# Nanobody variants against a BlaI/MecI/CopY family regulator

The target is a BlaI/MecI/CopY family transcriptional regulator from an unclassified Streptomyces.

Target sequence: MRQLGELEAEIMNRLWAWGRPATARDVLTDINKKRPVAYSTVKTVAEILYGKGMLRREKEGRAWVYEPTCTRQQYTAALMQEALGSNPDPAGALLSFVEQMAPAEADALRAALRAAKRRSEA

Starting nanobody, numbered sequentially: QVQLQESGGGLVQPGGSLRLSCAASGFTIRYRDMGWFRQAPGKEREFVAASSARDGSTNYADSVKGRFTISTDNAKNTVYLQMNSLNSGDTAVYYCAALLPFYPDPRNPNAVDYWGQGTQVTVSS

Predicted complex (target, then binder):
């Protein structure tokens, strides 16, 4: 699984934040508040994201309406799992990850593990 | 570098059986949902089977249920497709696929993160 490029991330971050389907024009309008980008460029990258499985689309009139196939949290978890799966010693990688954590992060991890255990036992 | 290499395709008579293998390199299949798709001449690539890395559950296209079985061997980093009771409608190039872990519908080709090279299966008298 590949990391997002710059414009890909700008599109995904907006769609994740909005929590609703949107057109390439909607995304363009918002990006253009900060910097100019051509409509054709945003449309092309949205179609690349669709082809990569990051977006799904439906035709509404003459325009595609896009929405993410996953949450931001699911995407982040997938990147973490891929990093783990490419390591020949996943247990060692996890140990190193935990050893580098600040105390607040370690507390959050323990809470997440307890929550995950409760869901699997429910 | 991620690679998926299929093998085991060939020519088989109707009613016969084949077992396809897909050797993965560059990642472990233990943490990745895996699947098989196929493409007949002049048709779009279609879903055949998928296996969940989380719980081992399987999902099959209606046209192959009861005849095909997907399985995995984590020690060999290999996924298999056992194909029984083959008919002419099963003639296609078969592709191994590593699936995106978050994609809601594994039957959609857009759920595929990495494709294999493909292996030809021909069912003919």
């Amino acid at each position: 699984m590949r990391q997002l490029g710059e414009l890909e991330a700008e599109i995904m971050n907006r769609l994740w934040a909005w929590g609703r389907p949107a057109t390439a024009r909607d995304v363009l309008t918002d990006i253009n508040k900060k910097r100019p980008v051509a409509y054709s460029t945003v449309k092309t990258v949205a179609e690349i994201l669709y082809g990569k499985g990051m977006l799904r689309r439906e035709k509404e009139g003459r325009a595609w309406v896009y929405e993410p196939t996953c949450t931001r949290q699911q995407y982040t978890a997938a990147l973490m799992q891929e990093a783990l799966g490419s390591n020949p010693d996943p247990a060692g990688a996890l140990l190193s990850f935990v050893e580098q954590m600040a105390p607040a992060e370690a507390d959050a991890l323990r809470a997440a593990l307890r929550a995950a255990k409760r869901r699997s036992e429910a | 570098q991620v690679q998926l290499q299929e093998s085991g395709g060939g020519l088989v008579q109707p009613g016969g059986s084949l077992r396809l293998s897909c050797a993965a390199s560059g990642f472990t299949i233990r943490y990745r949902d895996m699947g098989w798709f196929r493409q007949a001449p002049g048709k779009e690539r279609e879903f055949v089977a998928a296996s969940s890395a989380r719980d081992g559950s399987t999902n099959y296209a209606d046209s192959v249920k009861g005849r095909f079985t997907i399985s995995t061997d984590n020690a060999k980093n290999t996924v298999y497709l056992q194909m029984n009771s083959l008919n002419s409608g099963d003639t296609a190039v078969y592709y191994c696929a590593a699936l995106l872990p978050f994609y809601p519908d594994p039957r959609n080709p857009n759920a595929v993160d990495y494709w294999g090279q493909g292996t030809q299966v021909t069912v003919s008298s």

All structures and binding outcomes described here are computed predictions, not measurements.

## CDR1 and the target helix around Gly85

Thr28Ala + Tyr31Trp + Arg54Lys scores above the starting design and becomes the reference, the design on which further swaps are made. In CDR1, Thr28 rests against target Gly85, whereas Ala28 forms a backbone-to-backbone hydrogen bond with it. Glycine leaves the helix backbone exposed, so a smaller side chain may ease a close approach. Trp31 extends the tyrosine's packing on target Gly85 to Leu84. Position 54, in CDR2, makes no lasting contact in either form.

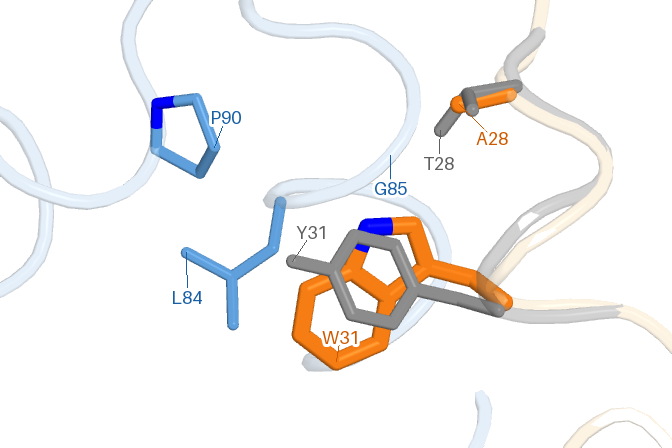
Tyr31Trp and Thr28Ala, with old side chains in gray, new ones in orange, and target Leu84, Gly85 and Pro90 in blue. Throughout, dashed lines are the polar contacts of just the one model drawn; the text counts only contacts that most of the models share.

Trp31Tyr + Lys54Arg scores about level with the reference, which is retained. Tyr31 lies against target Gly85 and Pro90 instead of Leu84 and Gly85, so either ring appears to serve. This mutant differs from the start only by Thr28Ala, which points to that swap as the source of the earlier gain.

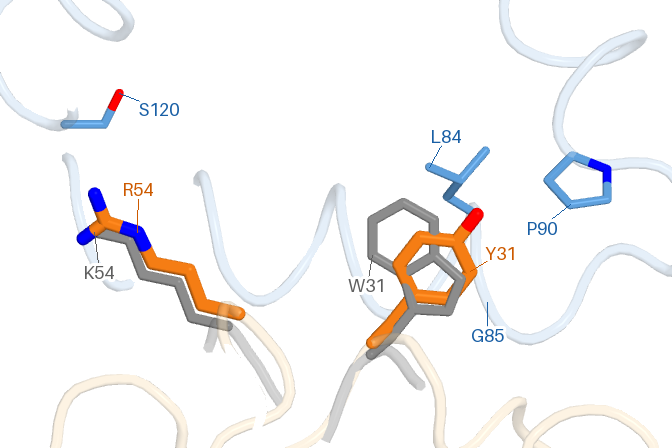
Trp31Tyr and Lys54Arg, with target Leu84, Gly85, Pro90 and Ser120.

## CDR3, the target's N-terminus and nearby loops

With Trp31Tyr + Tyr103His, the modelled interface deteriorates sharply, and the nanobody cannot be placed reliably. In the reference, Tyr103 of CDR3 covers target Gly53 and Thr69. Since Tyr31 is tolerated in the preceding mutant, the likelier cause is histidine, whose smaller, more polar ring may cover these loop residues poorly.

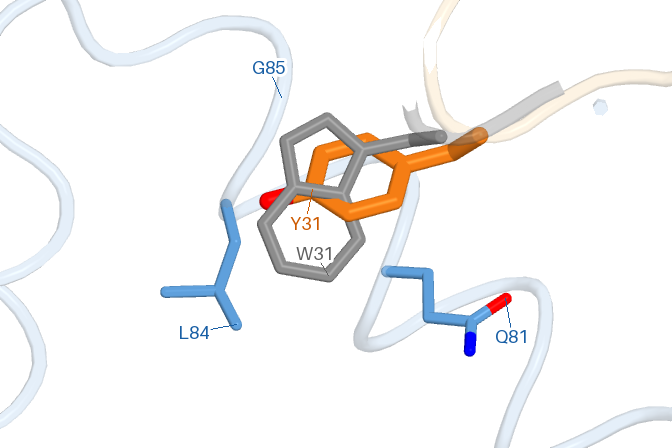
Trp31Tyr beside target Gln81, Leu84 and Gly85.

Leu100Gln + Phe102Tyr scores far below the reference, with no dependable binding geometry. Leu100 normally contacts target Met1 and Gly53, while Phe102 sits among target Met1, Met54, Cys70 and Ala78. Both swaps bring polar groups to a largely nonpolar patch, where burying them could be costly.

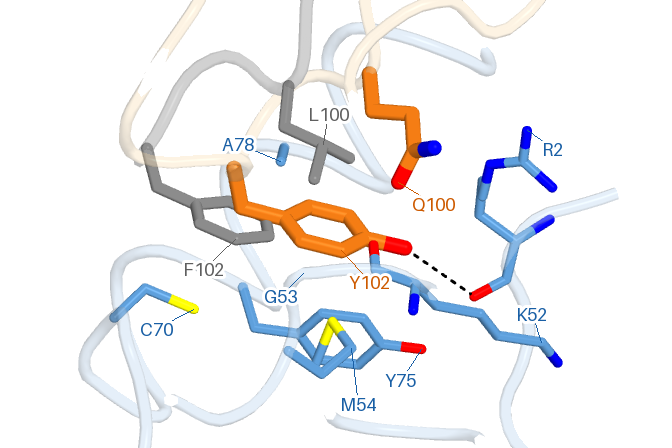
Phe102Tyr and Leu100Gln amid target residues including Gly53, Met54, Cys70 and Ala78.

Ala28Thr + Asp113Leu also falls far below the reference, and its placement is uncertain. It undoes the apparently useful swap at 28 and removes the Asp113 carboxylate, which hydrogen bonds to the backbone of target Met1. Leucine avoids the like charge of nearby target Glu82, but its side chain cannot make that bond.

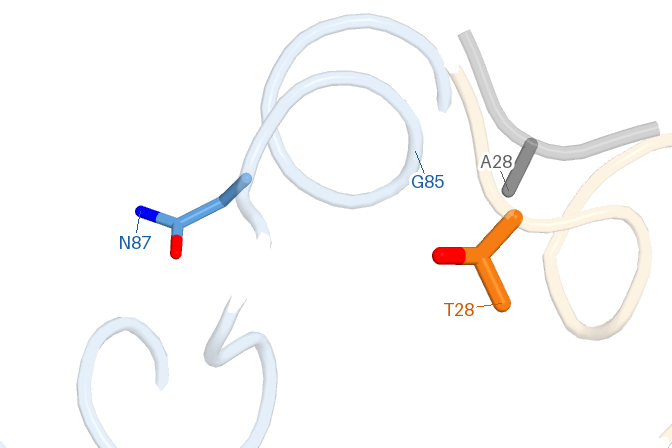
Ala28Thr next to target Gly85 and Asn87.

A large deterioration follows Trp31Arg + Asp113Leu + Tyr114Phe, leaving no trustworthy model of the complex. A flexible, charged chain replaces the ring on target Leu84 and Gly85. Asp113 is lost again, along with the hydroxyl of Tyr114, a residue that hydrogen bonds to target Arg2 and the Met1 backbone. Any of these losses could contribute.

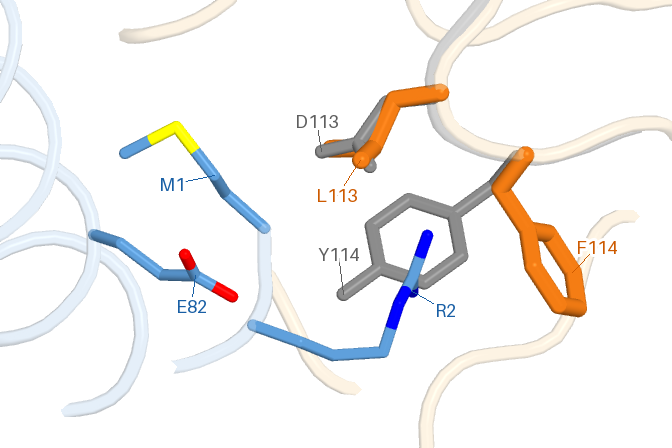
Asp113Leu and Tyr114Phe overlaid on the reference pose, with target Met1, Arg2 and Glu82.

Leu100Trp + Pro101Gly + Tyr103Asp scores far below the reference. Its contacts cannot be assigned, but each swap is drastic. Tryptophan may crowd target Met1 and Gly53, glycine replaces a rigid proline resting on target Ala78, and aspartate puts a short, charged group where a ring covers target Gly53 and Thr69.

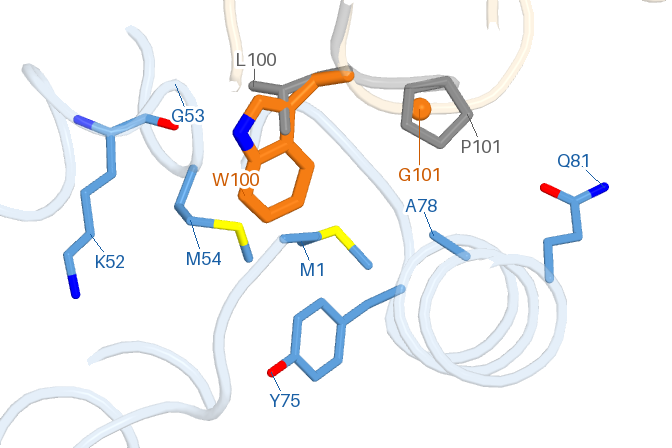
Leu100Trp and Pro101Gly on the reference pose, near target Met1, Gly53 and Ala78.

For Asn110Ala + Tyr114Phe, the modelled interface deteriorates greatly and no clear pose emerges. Asn110 in the reference hydrogen bonds to target Tyr50, and Tyr114 to the target's N-terminal residues. Both swaps remove polar groups, suggesting that at least one of these attachments matters.

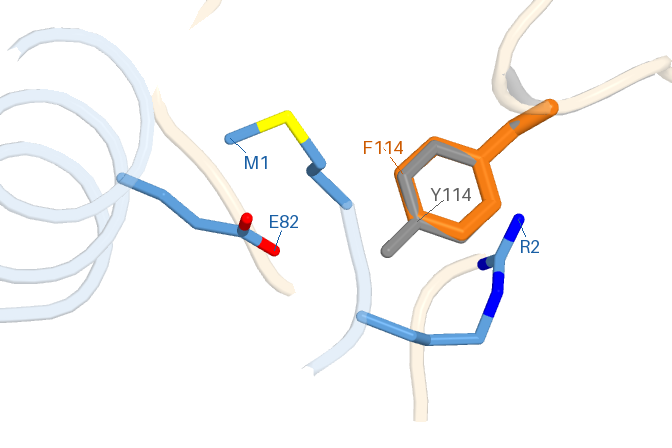
Tyr114Phe on the reference pose, with target Met1, Arg2 and Glu82.

Arg30Phe + Asp113Ala scores far below the reference and lacks a reliable orientation. Arg30 of CDR1 has no persistent target contact to lose, so the missing bond from Asp113 to target Met1 is the readier explanation, although an effect of Phe30 cannot be excluded.

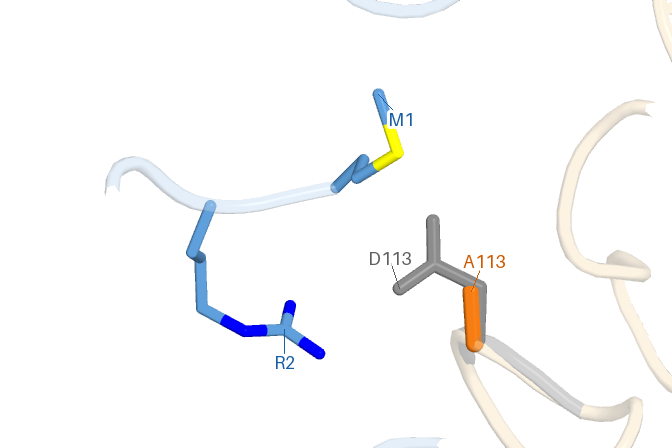
Asp113Ala on the reference pose, beside target Met1 and Arg2.

Arg30Glu + Phe102Leu likewise brings a steep decline and an unresolved pose. Leucine remains hydrophobic but lacks the broad, flat face that Phe102 presents to target Met1, Met54, Cys70 and Ala78. Shape may therefore matter here, though the charge reversal at 30 confounds the comparison.

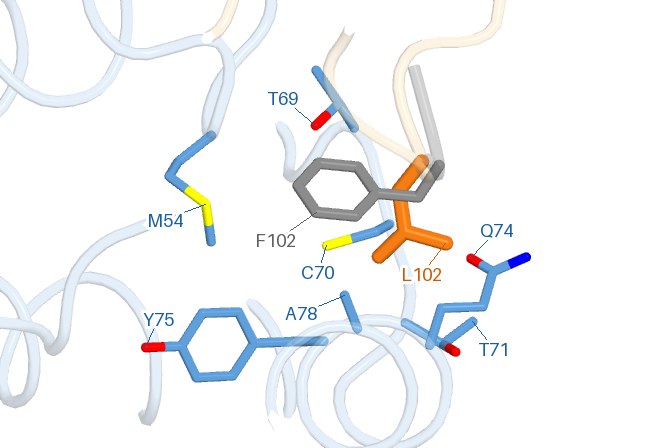
Phe102Leu on the reference pose, among target Met54, Cys70, Gln74 and Ala78.

Phe102Ile + Asp113Trp scores far below the reference, again without a credible placement. Branched isoleucine may fit the phenylalanine's site poorly, while bulky tryptophan replaces the carboxylate that holds the backbone of target Met1. The two effects cannot be separated.

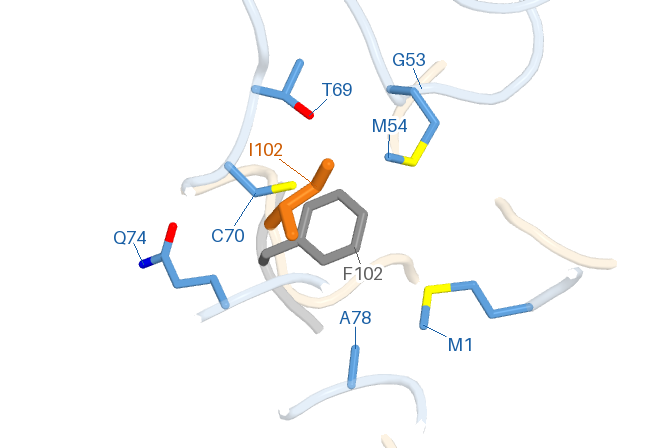
Phe102Ile on the reference pose, among target Met1, Met54, Cys70 and Ala78.

## The target helix around Glu82

With Phe27Tyr + Ala53Ser, the modelled interface improves greatly, and both swaps enter the reference. Phe27 in CDR1 only grazes target Gly85. Tyr27 lies against target Glu82 and Gly85 and hydrogen bonds to the backbone of target Gln81, so the added hydroxyl plausibly anchors the ring on the helix. Binder position 53, in CDR2, has no stable contact before or after, making Tyr27 the likelier contributor, though it is not tested alone.

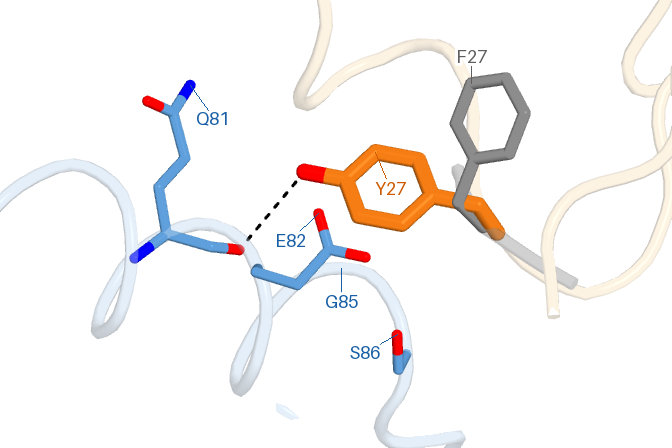
Phe27Tyr with target Gln81, Glu82, Gly85 and Ser86.

Arg32Leu + Pro104Ser scores far below this new reference and cannot be positioned with confidence. Leucine cannot keep the salt bridge between Arg32 and target Glu82, and the lost positive charge may also have offset that glutamate's proximity to binder Asp113. Pro104 merely brushes target Arg56 and Thr69, but could help shape CDR3.

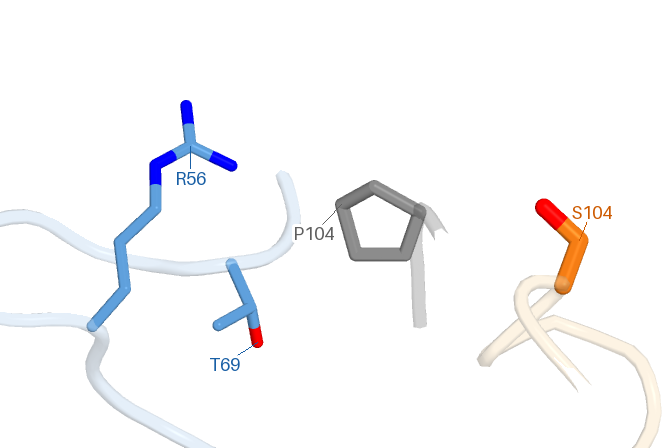
Pro104Ser on the reference pose, near target Arg56 and Thr69.

## Contacts across CDR3 and CDR1

Arg30Thr + Tyr103Gln + Asn110Leu scores below the reference. Gln103 trades the ring's packing on target Gly53 and Thr69 for a hydrogen bond to the Gly53 backbone. Leu110 settles against target Tyr50 and Gly51, whereas Asn110 in this reference only skims target Tyr50 and Gly53. Thr30 gives up a faint contact with target Pro90, and the unchanged Leu100 loses its packing on target Met1. The new contacts apparently fail to make up for those lost.

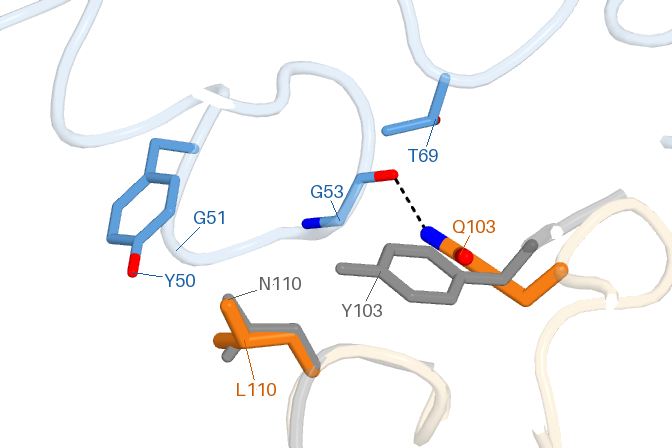
Asn110Leu and Tyr103Gln with target Tyr50, Gly51, Gly53 and Thr69.

The modelled interface deteriorates severely with Leu100Phe + Phe102Ser + Asp113Asn, and the pose becomes uncertain. Serine is probably too small and polar for the site of Phe102, and a ring at 100, beside target Met1 and Gly53, does not rescue it. Asn113 removes the like charge near target Glu82, but any benefit is hidden in this combination.

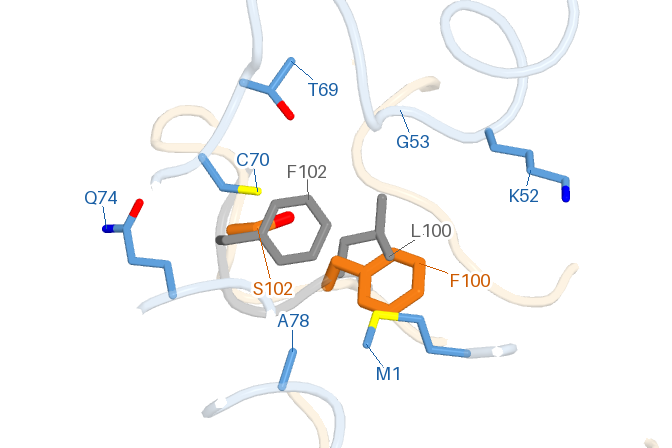
Phe102Ser and Leu100Phe on the reference pose, near target Met1, Gly53, Cys70 and Ala78.

Tyr27Ser + Asn110His + Tyr114His lands far below the reference. Ser27 loses the bond to target Gln81 and scarcely reaches target Gly85 and Ser86. His114 keeps only a glancing contact with target Met1, where Tyr114 packs against it and hydrogen bonds to its backbone and to target Glu82. His110 gains packing and a hydrogen bond with target Tyr50, seemingly too little to offset the two tyrosines.

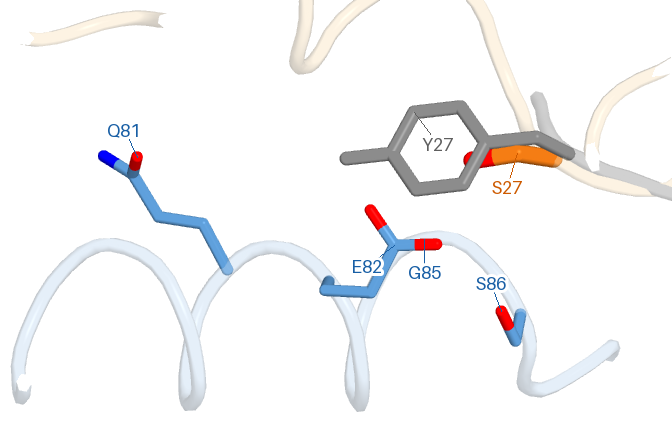
Tyr27Ser with target Gln81, Glu82, Gly85 and Ser86.

Ala28Ser + Arg30Ser scores above the reference and replaces it. Ser28, also small and unbranched, keeps alanine's backbone hydrogen bond to target Gly85, while Ser30 drops arginine's marginal contact with target Pro90. These contacts do not explain the gain.

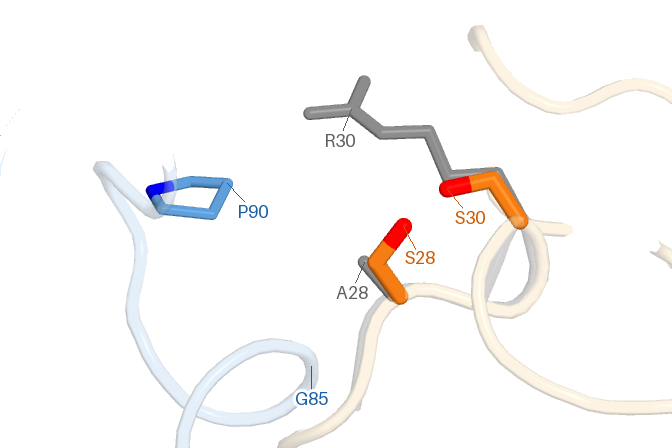
Ala28Ser and Arg30Ser with target Gly85 and Pro90.

## The whole interface

The best design carries Phe27Tyr + Thr28Ser + Arg30Ser + Tyr31Trp + Ala53Ser + Arg54Lys. It scores far above the start, and its interface is predicted with confidence.

Final sequence: QVQLQESGGGLVQPGGSLRLSCAASGYSISWRDMGWFRQAPGKEREFVAASSSKDGSTNYADSVKGRFTISTDNAKNTVYLQMNSLNSGDTAVYYCAALLPFYPDPRNPNAVDYWGQGTQVTVSS

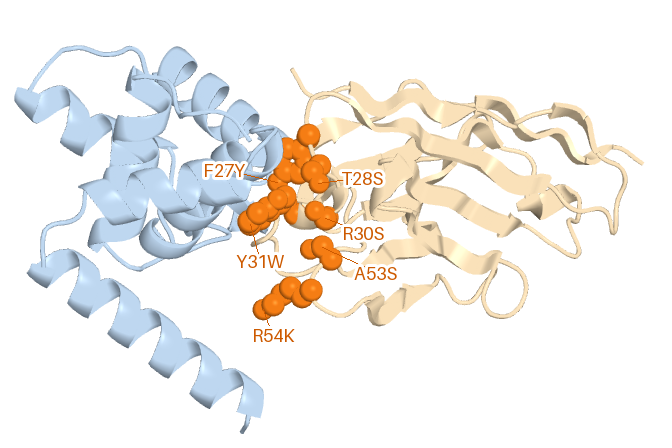
The final complex, with the target in pale blue, the binder in pale orange, and side chains that differ from the start as orange spheres.

Along the target helix, the predictions favor a tyrosine at binder position 27 to reach the backbone of target Gln81, and a small, unbranched residue at 28 beside target Gly85. Tryptophan or tyrosine suits 31, and Arg32 supplies a partner for target Glu82. Binder positions 30, 53 and 54 make little or no contact.

In CDR3, they favor keeping nonpolar Leu100, Pro101 and Phe102 on the patch around target Met1, Met54 and Ala78, with Tyr103 and Pro104 against target Thr69. Polar side chains complete the interface: Asn110 bonds to target Tyr50, and Asp113 and Tyr114 to the backbone of target Met1.

The predictions argue against shrinking the contacting rings, making the nonpolar stretch polar, or removing hydrogen bonds to the target's N-terminus. Every mutant that replaces Phe102, Asp113 or Tyr114 scores far lower, although none changes one of them alone. Even Asp113, with a like charge close by, appears best retained.